Variants of a nanobody against the chaperone ShcA

The target is the Pseudomonas type III chaperone protein ShcA: MSSLFYKTLLDDFSRSMEMHALVFDDKGACNLIIDKAFALTLLRDDTHQRLLLIGLLEPHEDLPLQRLLAGALNPLVNAGPGIGWDDQSGLYHAYQSIPREKVSVEMLKLEIAGLVEWMRCWREART

The starting binder is a nanobody, numbered sequentially along its chain: QVQLQESGGGLVQPGGSLRLSCAASGFTSNYLIMSWVRQAPGEGREWVSSIIVVNGDTYYADSVKGRFTIARDNVKNTLYLLMDSLKSDDTAVYYCAREDLAGVLSSWGQGTQVTVSS

A model of the two together, with the target as the first chain:
């Protein structure tokens, strides 16, 4: 049942976005490129009943680590995605989640658009 | 199943150069990042360099900036690491890796040994 739900979700999402058919791989991941510039991974978390959205961020030399950490604790700044550093690739990740009960094609579109806009602002702040 | 095979390691003197290669078989374009990492004897794994598949942007650890160059041949789907001005601290087994953004490495090669010694 839950695998049919996500298969139907990606089929409907792919169709509405006029993309090739998208599938989750055997690890529950689906990679996306938005506007030929923004890399995201959708990740199923069936154990915790959520869908994760993970975006790739470039290094940001002008953003001190202390300020990044303070922003993560401040509720007024924490309106954006969670931020993590991946020591395997040397790159930052931005992530958000959608509870399974709220997952729909429209919610996925909204959350992806919001995450991409945040990633665009991150990229612009570097320059 | 994707298999990665590193090659091009060897013994060189300080100041020397090497080119490492990573060939892939049975693969797709589903990975978003390709990386080189290294592990010296008795030490943990250290990230060296990455290239982003979507746009070709490259990133380097501070310890190798200006000396190493990561490159990808899109036709052959082969990853390279050009290493110049090698130092003894560069001695390690070098691995290539592919990953998605979930932090899950989907494949590693067996590694290729680089030894910098006079």
């Amino acid at each position: 049942m839950s695998s049919l739900f996500y298969k139907t979700l990606l089929d409907d999402f792919s169709r509405s976005m006029e993309m090739h058919a998208l599938v989750f791989d055997d690890k529950g991941a689906c990679n996306l490129i938005i506007d030929k510039a923004f890399a995201l991974t959708l990740l199923r978390d069936d154990t915790h009943q959520r869908l994760l959205l993970i975006g790739l961020l470039e290094p940001h030399e002008d953003l001190p680590l202390q300020r990044l950490l303070a922003g993560a604790l401040n509720p007024l700044v924490n309106a954006g995605p969670g931020i993590g550093w991946d020591d395997q690739s040397g790159l930052y990740h931005a992530y958000q989640s959608i509870p399974r009960e709220k997952v729909s094609v429209e919610m996925l579109k909204l959350e992806i658009a919001g995450l991409v806009e945040w990633m665009r602002c991150w990229r612009e702040a570097r320059t | 199943q994707v298999q990665l095979q590193e090659s091009g390691g060897g013994l060189v003197q300080p100041g020397g150069s090497l080119r490492l290669s990573c060939a892939a078989s049975g693969f797709t374009s589903n990975y978003l990042i390709m990386s080189w990492v290294r592990q010296a004897p008795g030490e943990g794994r250290e990230w060296v360099s990455s290239i982003i598949v979507v746009n070709g942007d490259t990133y380097y650890a501070d310890s190798v900036k200006g000396r190493f160059t990561i490159a990808r041949d899109n036709v052959k789907n082969t990853l390279y690491l050009l290493m110049d001005s090698l130092k003894s601290d560069d001695t390690a087994v070098y691995y290539c890796a592919r990953e998605d953004l979930a932090g899950v490495l989907s494949s590693w090669g067996q590694g290729t040994q680089v030894t910098v010694s006079s």

Every verdict on binding is a prediction drawn from a modeled interface, so neither structures nor outcomes are measured.

Does Val54→Glu, in the binder's CDR2, leave binding intact?

Prediction: No, it impairs binding. Val54 rests against target Ile33, and with glutamate the candidate has no reliable bound pose. A charged group probably suits this nonpolar patch poorly.

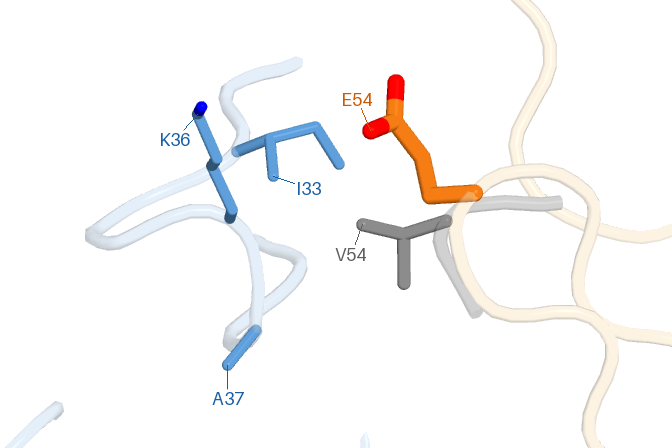
Val54→Glu near target Ile33, Lys36 and Ala37, with the old side chain gray, the new one orange and target residues blue. Here and below, any dashes link polar atoms that lie close in one sampled model; the discussion ignores those that don't recur across predictions.

Does the CDR3 candidate Glu99→Tyr/Leu101→Trp bind less well than the starting design?

Prediction: Yes, less well. Glu99 hydrogen-bonds to target Ser89, while Leu101 nestles against target strand residues including Ala39, Ile54 and Leu56. With both aromatic rings, the binder cannot be placed confidently. Crowding is plausible, though neither replacement is tested alone.

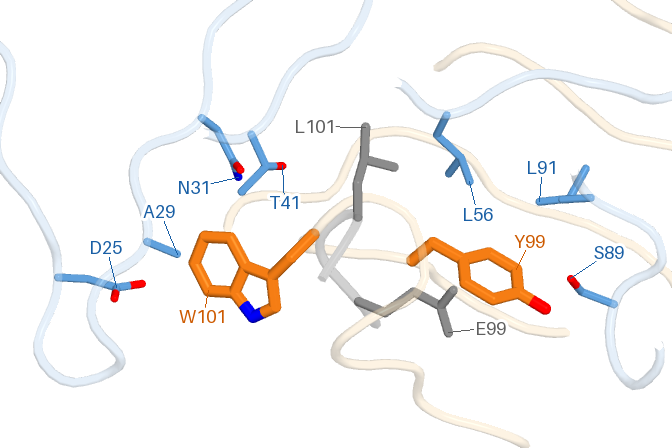
Glu99→Tyr/Leu101→Trp with target Asn31, Thr41, Leu56 and Ser89.

If Ala102→Tyr/Gly103→Asn is introduced in CDR3, does binding go down?

Prediction: Yes, it drops. Ala102 touches target Leu43, and Gly103 grazes target Gln88. The candidate yields no dependable pose, perhaps because this stretch of loop needs small residues to fit.

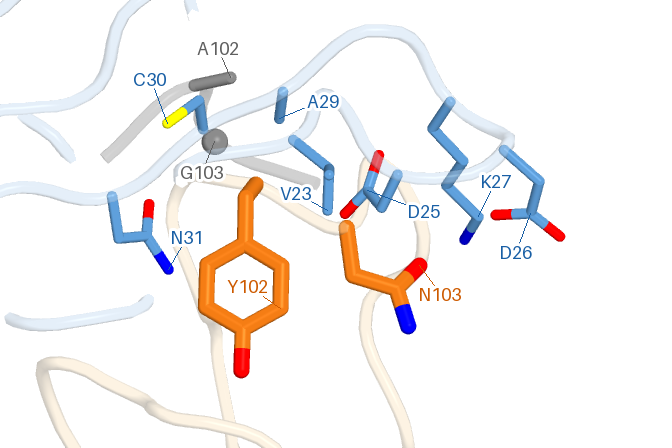
Ala102→Tyr/Gly103→Asn with target Asp25, Lys27, Ala29 and Asn31.

With Glu99→His/Leu101→Ala in CDR3, is the result a stronger or weaker binder?

Prediction: Stronger, and it becomes the best design so far. Glu99 sits near another negative charge, target Asp86. His99 gives up the hydrogen bond to target Ser89 but avoids that repulsion and lies against target Gln88 and Ser89. Ala101 covers less surface than leucine, yet keeps a backbone hydrogen bond to target Thr41 and contact with target Ile54 and Leu56. Binder Asp100 also no longer sits close to target Asp25. Relief of charge repulsion may explain the gain, but neither replacement can be credited alone.

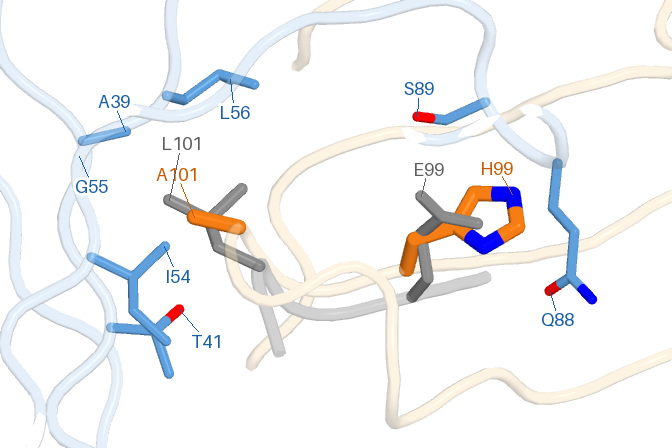
Glu99→His/Leu101→Ala with target Thr41, Ile54, Leu56, Gln88 and Ser89.

Is Leu105→Ser, in CDR3, tolerated without loss of affinity?

Prediction: Yes, and affinity even improves, so Ser105 is carried forward. In the best design so far, Leu105 leans on target Lys27 and Ala29. Serine instead hydrogen-bonds to target Asp25, while binder Val104 meets target Leu43 and the backbone of binder Ala101 bonds to target His93. A small hydroxyl group seems to suit this charged target loop better than a hydrocarbon.

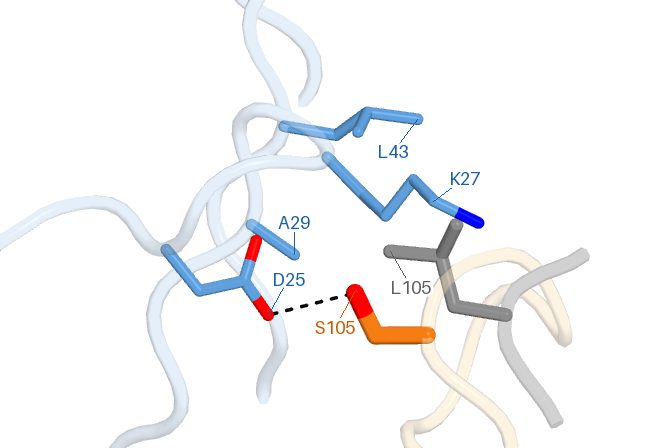
Leu105→Ser with target Asp25, Lys27, Ala29 and Leu43.

Does Ala101→His, in CDR3, leave binding intact?

Prediction: No, it impairs binding. Ala101 touches target Ile54 and bonds through its backbone to target Thr41 and His93. Histidine bonds to target Asp25 and Asn31 instead, and the backbone bond to Thr41 passes to binder Ala102. The ring appears to displace the loop, costing more than its new bonds return.

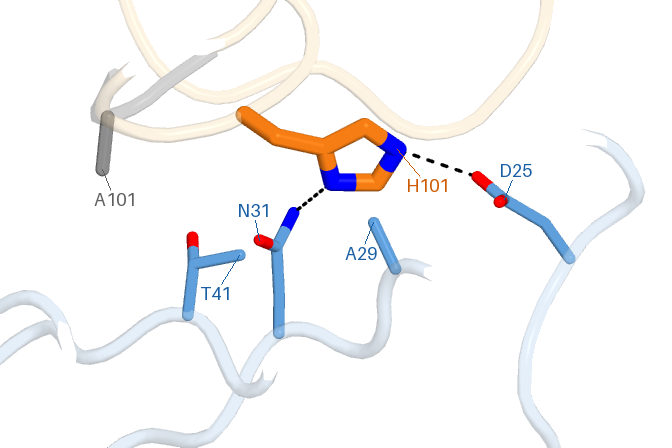
Ala101→His with target Asp25, Ala29, Asn31 and Thr41.

Does the CDR3 candidate Ser106→Asp bind less well than the best design so far?

Prediction: Yes, less well. Ser106 only brushes target Gln88, whereas aspartate forms a salt bridge with target Lys27. However, binder Ile52, Val54 and Val104 lose contact with target Glu58, Ala37 and Leu43, respectively. The ion pair apparently fails to repay that lost packing.

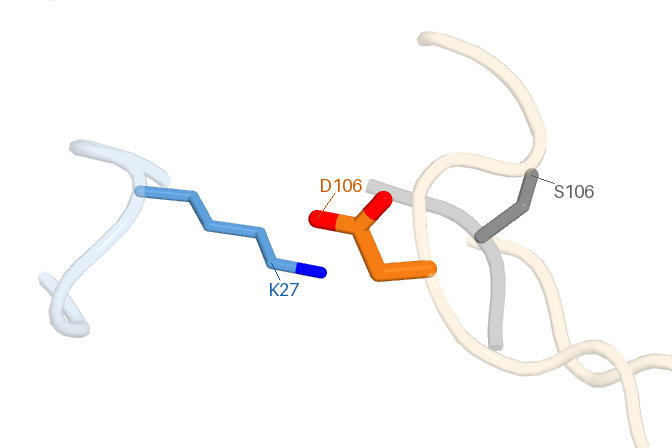
Ser106→Asp with target Lys27.

If Leu32→Phe/Ser105→Glu is introduced, in CDR1 and CDR3, does binding go down?

Prediction: Yes, it drops sharply. Binder Leu32 sits against target Asn31 and Ala39, and Ser105 bonds to target Asp25. Neither new residue keeps a stable contact, and the binder shifts. The ring may be too bulky, or glutamate may be repelled by that aspartate.

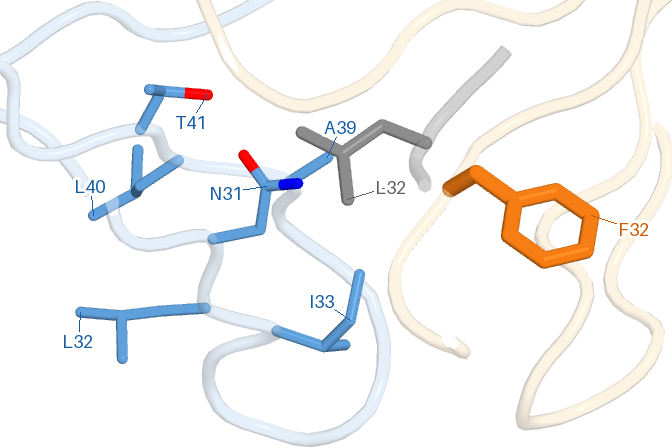
Leu32→Phe with target Asn31, Ala39 and Thr41.

With Leu32→Pro in CDR1, is the result a stronger or weaker binder?

Prediction: Weaker. Leucine's packing against target Asn31 and Ala39 gives way to glancing contacts, and binder Ser35 loses its hydrogen bond to the backbone of target Gln88. Proline probably lacks the reach and may constrain the loop.

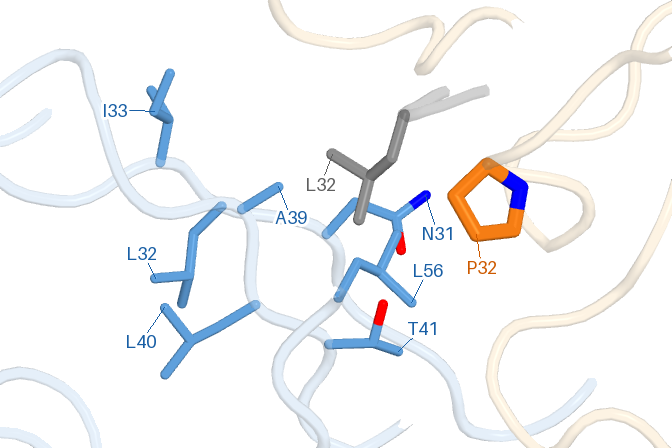
Leu32→Pro with target Asn31, Ala39, Thr41 and Leu56.

Is Ile52→Trp/Ser105→Asp, in CDR2 and CDR3, tolerated without loss of affinity?

Prediction: No, much affinity is lost. Ile52 fits against target Leu56, Glu58 and Leu91, where tryptophan may lack room. Aspartate would put a negative charge by serine's partner, target Asp25. No trustworthy pose emerges, so both explanations remain conjecture.

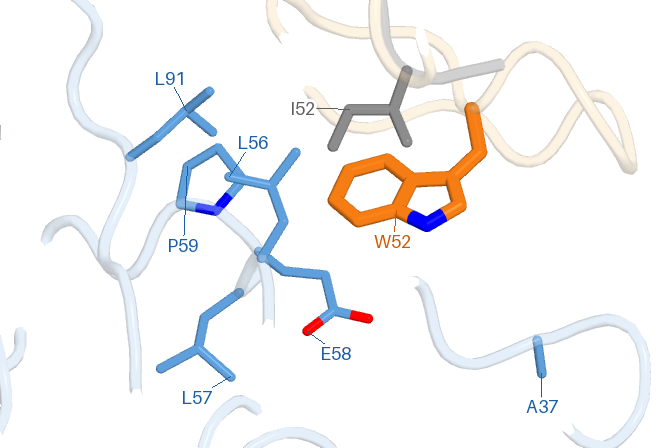
Ile52→Trp with target Leu56, Glu58, Pro59 and Leu91.

Does Val54→Met, in CDR2, leave binding intact?

Prediction: Yes, essentially untouched. Methionine keeps valine's contacts with target Ile33 and Ala37 and extends to target Phe38 and Ala39. The patch seems to accept a longer nonpolar chain without rewarding it, and Val54 stays.

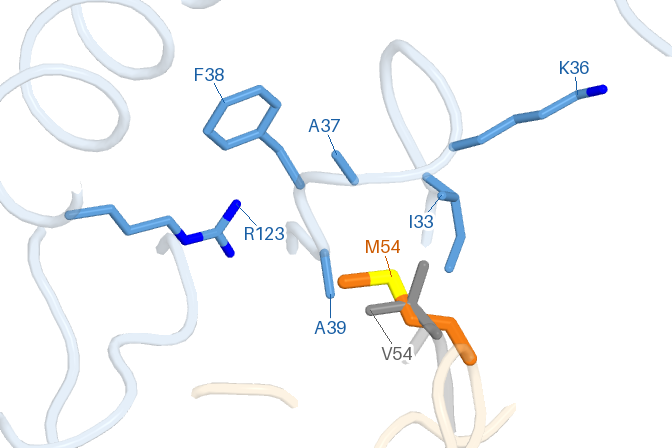
Val54→Met with target Ile33, Ala37, Phe38 and Ala39.

Does the candidate Leu32→Arg/His99→Leu, in CDR1 and CDR3, bind less well than the best design so far?

Prediction: Yes, far less well. Arg32 trades leucine's contacts with target Asn31 and Ala39 for target Thr41, and Leu99 loses histidine's hold on target Gln88 and Ser89. The binder moves, possibly because two supports are disturbed at once.

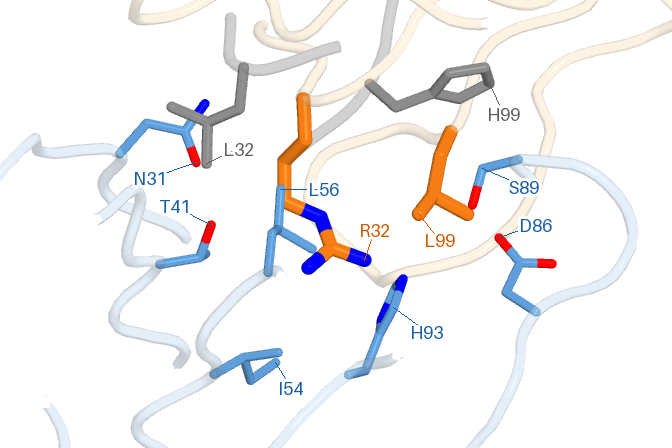
Leu32→Arg/His99→Leu with target Asn31, Thr41, Asp86, Ser89 and His93.

If Gly103→Leu is introduced in CDR3, does binding go down?

Prediction: Yes, it drops. Leucine presses on target Asp86, which glycine scarcely reaches. Meanwhile binder His99 leaves target Gln88 and Ser89, and binder Ala101 loses its bond to target His93. Glycine's small size or flexibility probably lets its neighbors settle.

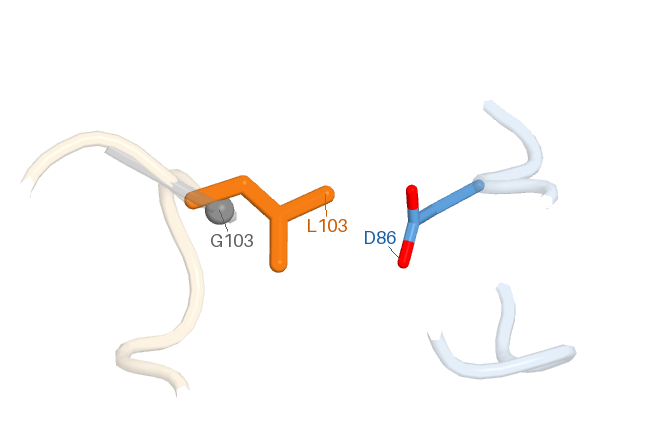
Gly103→Leu with target Asp86.

With Ser50→Asn/Val54→Leu in CDR2, is the result a stronger or weaker binder?

Prediction: Much weaker. Ser50 hydrogen-bonds to the backbone of target Ser89, but asparagine does not, and binder Ser35 and Trp47 lose their bonds to the same loop. Leu54 retains target Ile33 but not Ala37. Since methionine is tolerated at binder position 54, Asn50 is the likelier cause, though it is not tested alone.

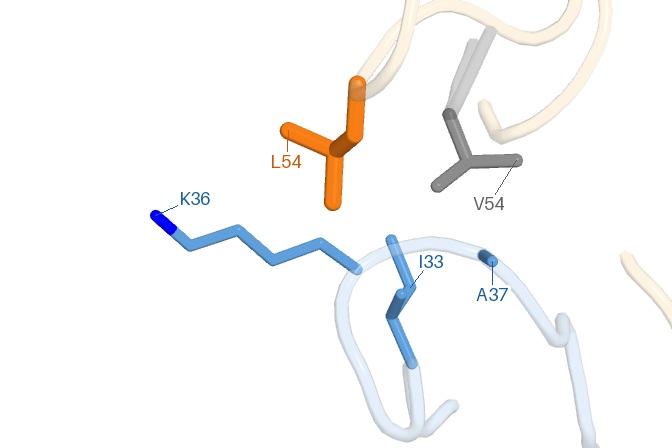
Val54→Leu with target Ile33, Lys36 and Ala37.

Is Ile52→Val/Ser105→Tyr, in CDR2 and CDR3, tolerated without loss of affinity?

Prediction: No, affinity falls steeply. Val52 keeps target Leu56 but loses isoleucine's contacts with target Glu58 and Leu91. Tyr105 lies against target Lys27, without serine's bond to target Asp25. Either loss could contribute.

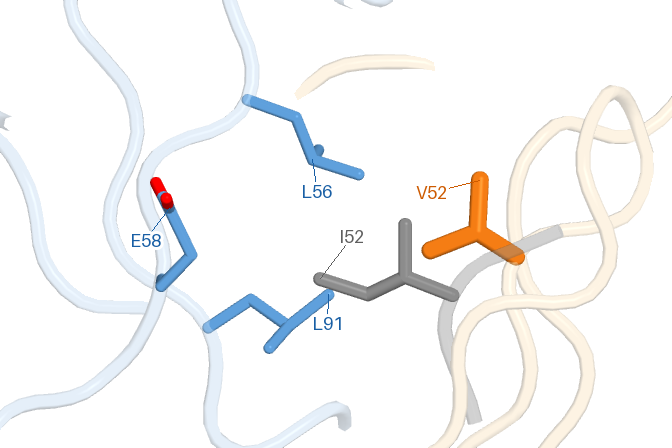
Ile52→Val with target Leu56, Glu58 and Leu91.

Does His99→Ser/Ala101→Pro, in CDR3, leave binding intact?

Prediction: No, it impairs binding severely. His99 lies against target Gln88 and Ser89, whereas serine only skims Gln88. Pro101 still touches target Ile54 but lacks alanine's backbone bonds to target Thr41 and His93. Proline's rigid ring and missing amide hydrogen may explain part of the loss.

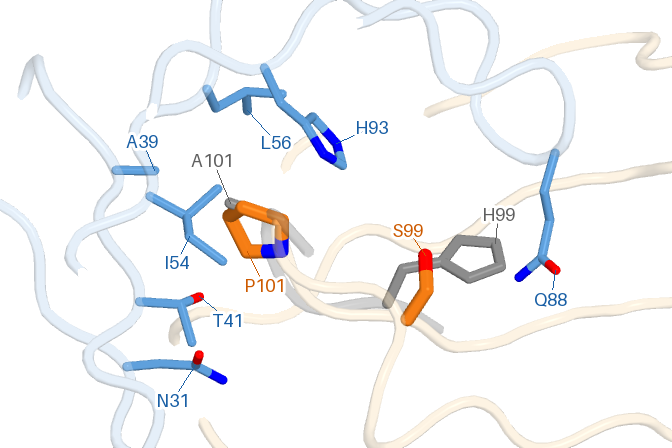
His99→Ser/Ala101→Pro with target Thr41, Ile54, Gln88 and His93.

Does the CDR2 candidate Ile52→Val/Asp57→Arg bind less well than the best design so far?

Prediction: No, it binds better, and both replacements are kept. Val52 holds target Leu56 and Glu58, though not Leu91. Asp57 sits near the like charge of target Glu58. Arginine hardly touches that glutamate, but binder Asn55 and Tyr59 now hydrogen-bond to it. Removing repulsion is a plausible explanation, although neither replacement is isolated.

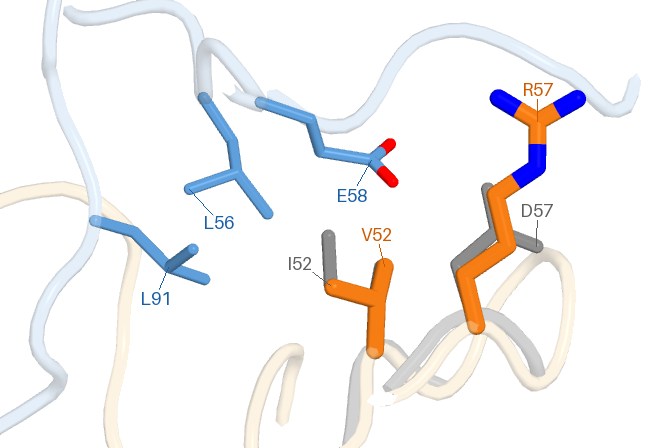
Ile52→Val/Asp57→Arg with target Leu56, Glu58 and Leu91.

The best design overall carries Ile52→Val/Asp57→Arg/Glu99→His/Leu101→Ala/Leu105→Ser and is predicted to bind far better than the start: QVQLQESGGGLVQPGGSLRLSCAASGFTSNYLIMSWVRQAPGEGREWVSSIVVVNGRTYYADSVKGRFTIARDNVKNTLYLLMDSLKSDDTAVYYCARHDAAGVSSSWGQGTQVTVSS

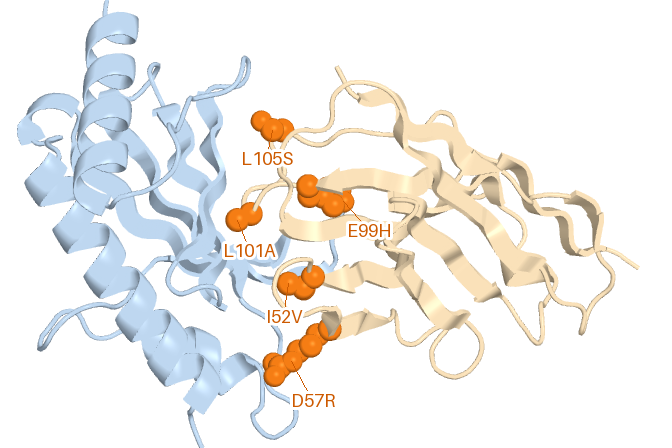
The whole final complex, with the target pale blue, the binder pale orange and side chains that differ from the start as orange spheres.

Against the strands of ShcA, the predictions favor modest nonpolar side chains on the binder: Leu32, Ile33, Val52, valine or methionine at 54, and Ala101, whose backbone bonds to target Thr41 and His93. At the target's Gln88 and Ser89 loop, they favor keeping the hydrogen bonds from binder Ser35, Trp47 and Ser50, with His99 packed alongside and glycine at 103.

Near the target's acidic residues, the predictions favor a small hydrogen-bond donor at binder position 105 and no negative charge at 57 or 99, with binder Asn55 and Tyr59 bonding to target Glu58. They disfavor glutamate at binder position 54, proline at 32, and candidates with added bulk at 101 to 103. A new contact, even a salt bridge, is not expected to help if it unseats more useful ones.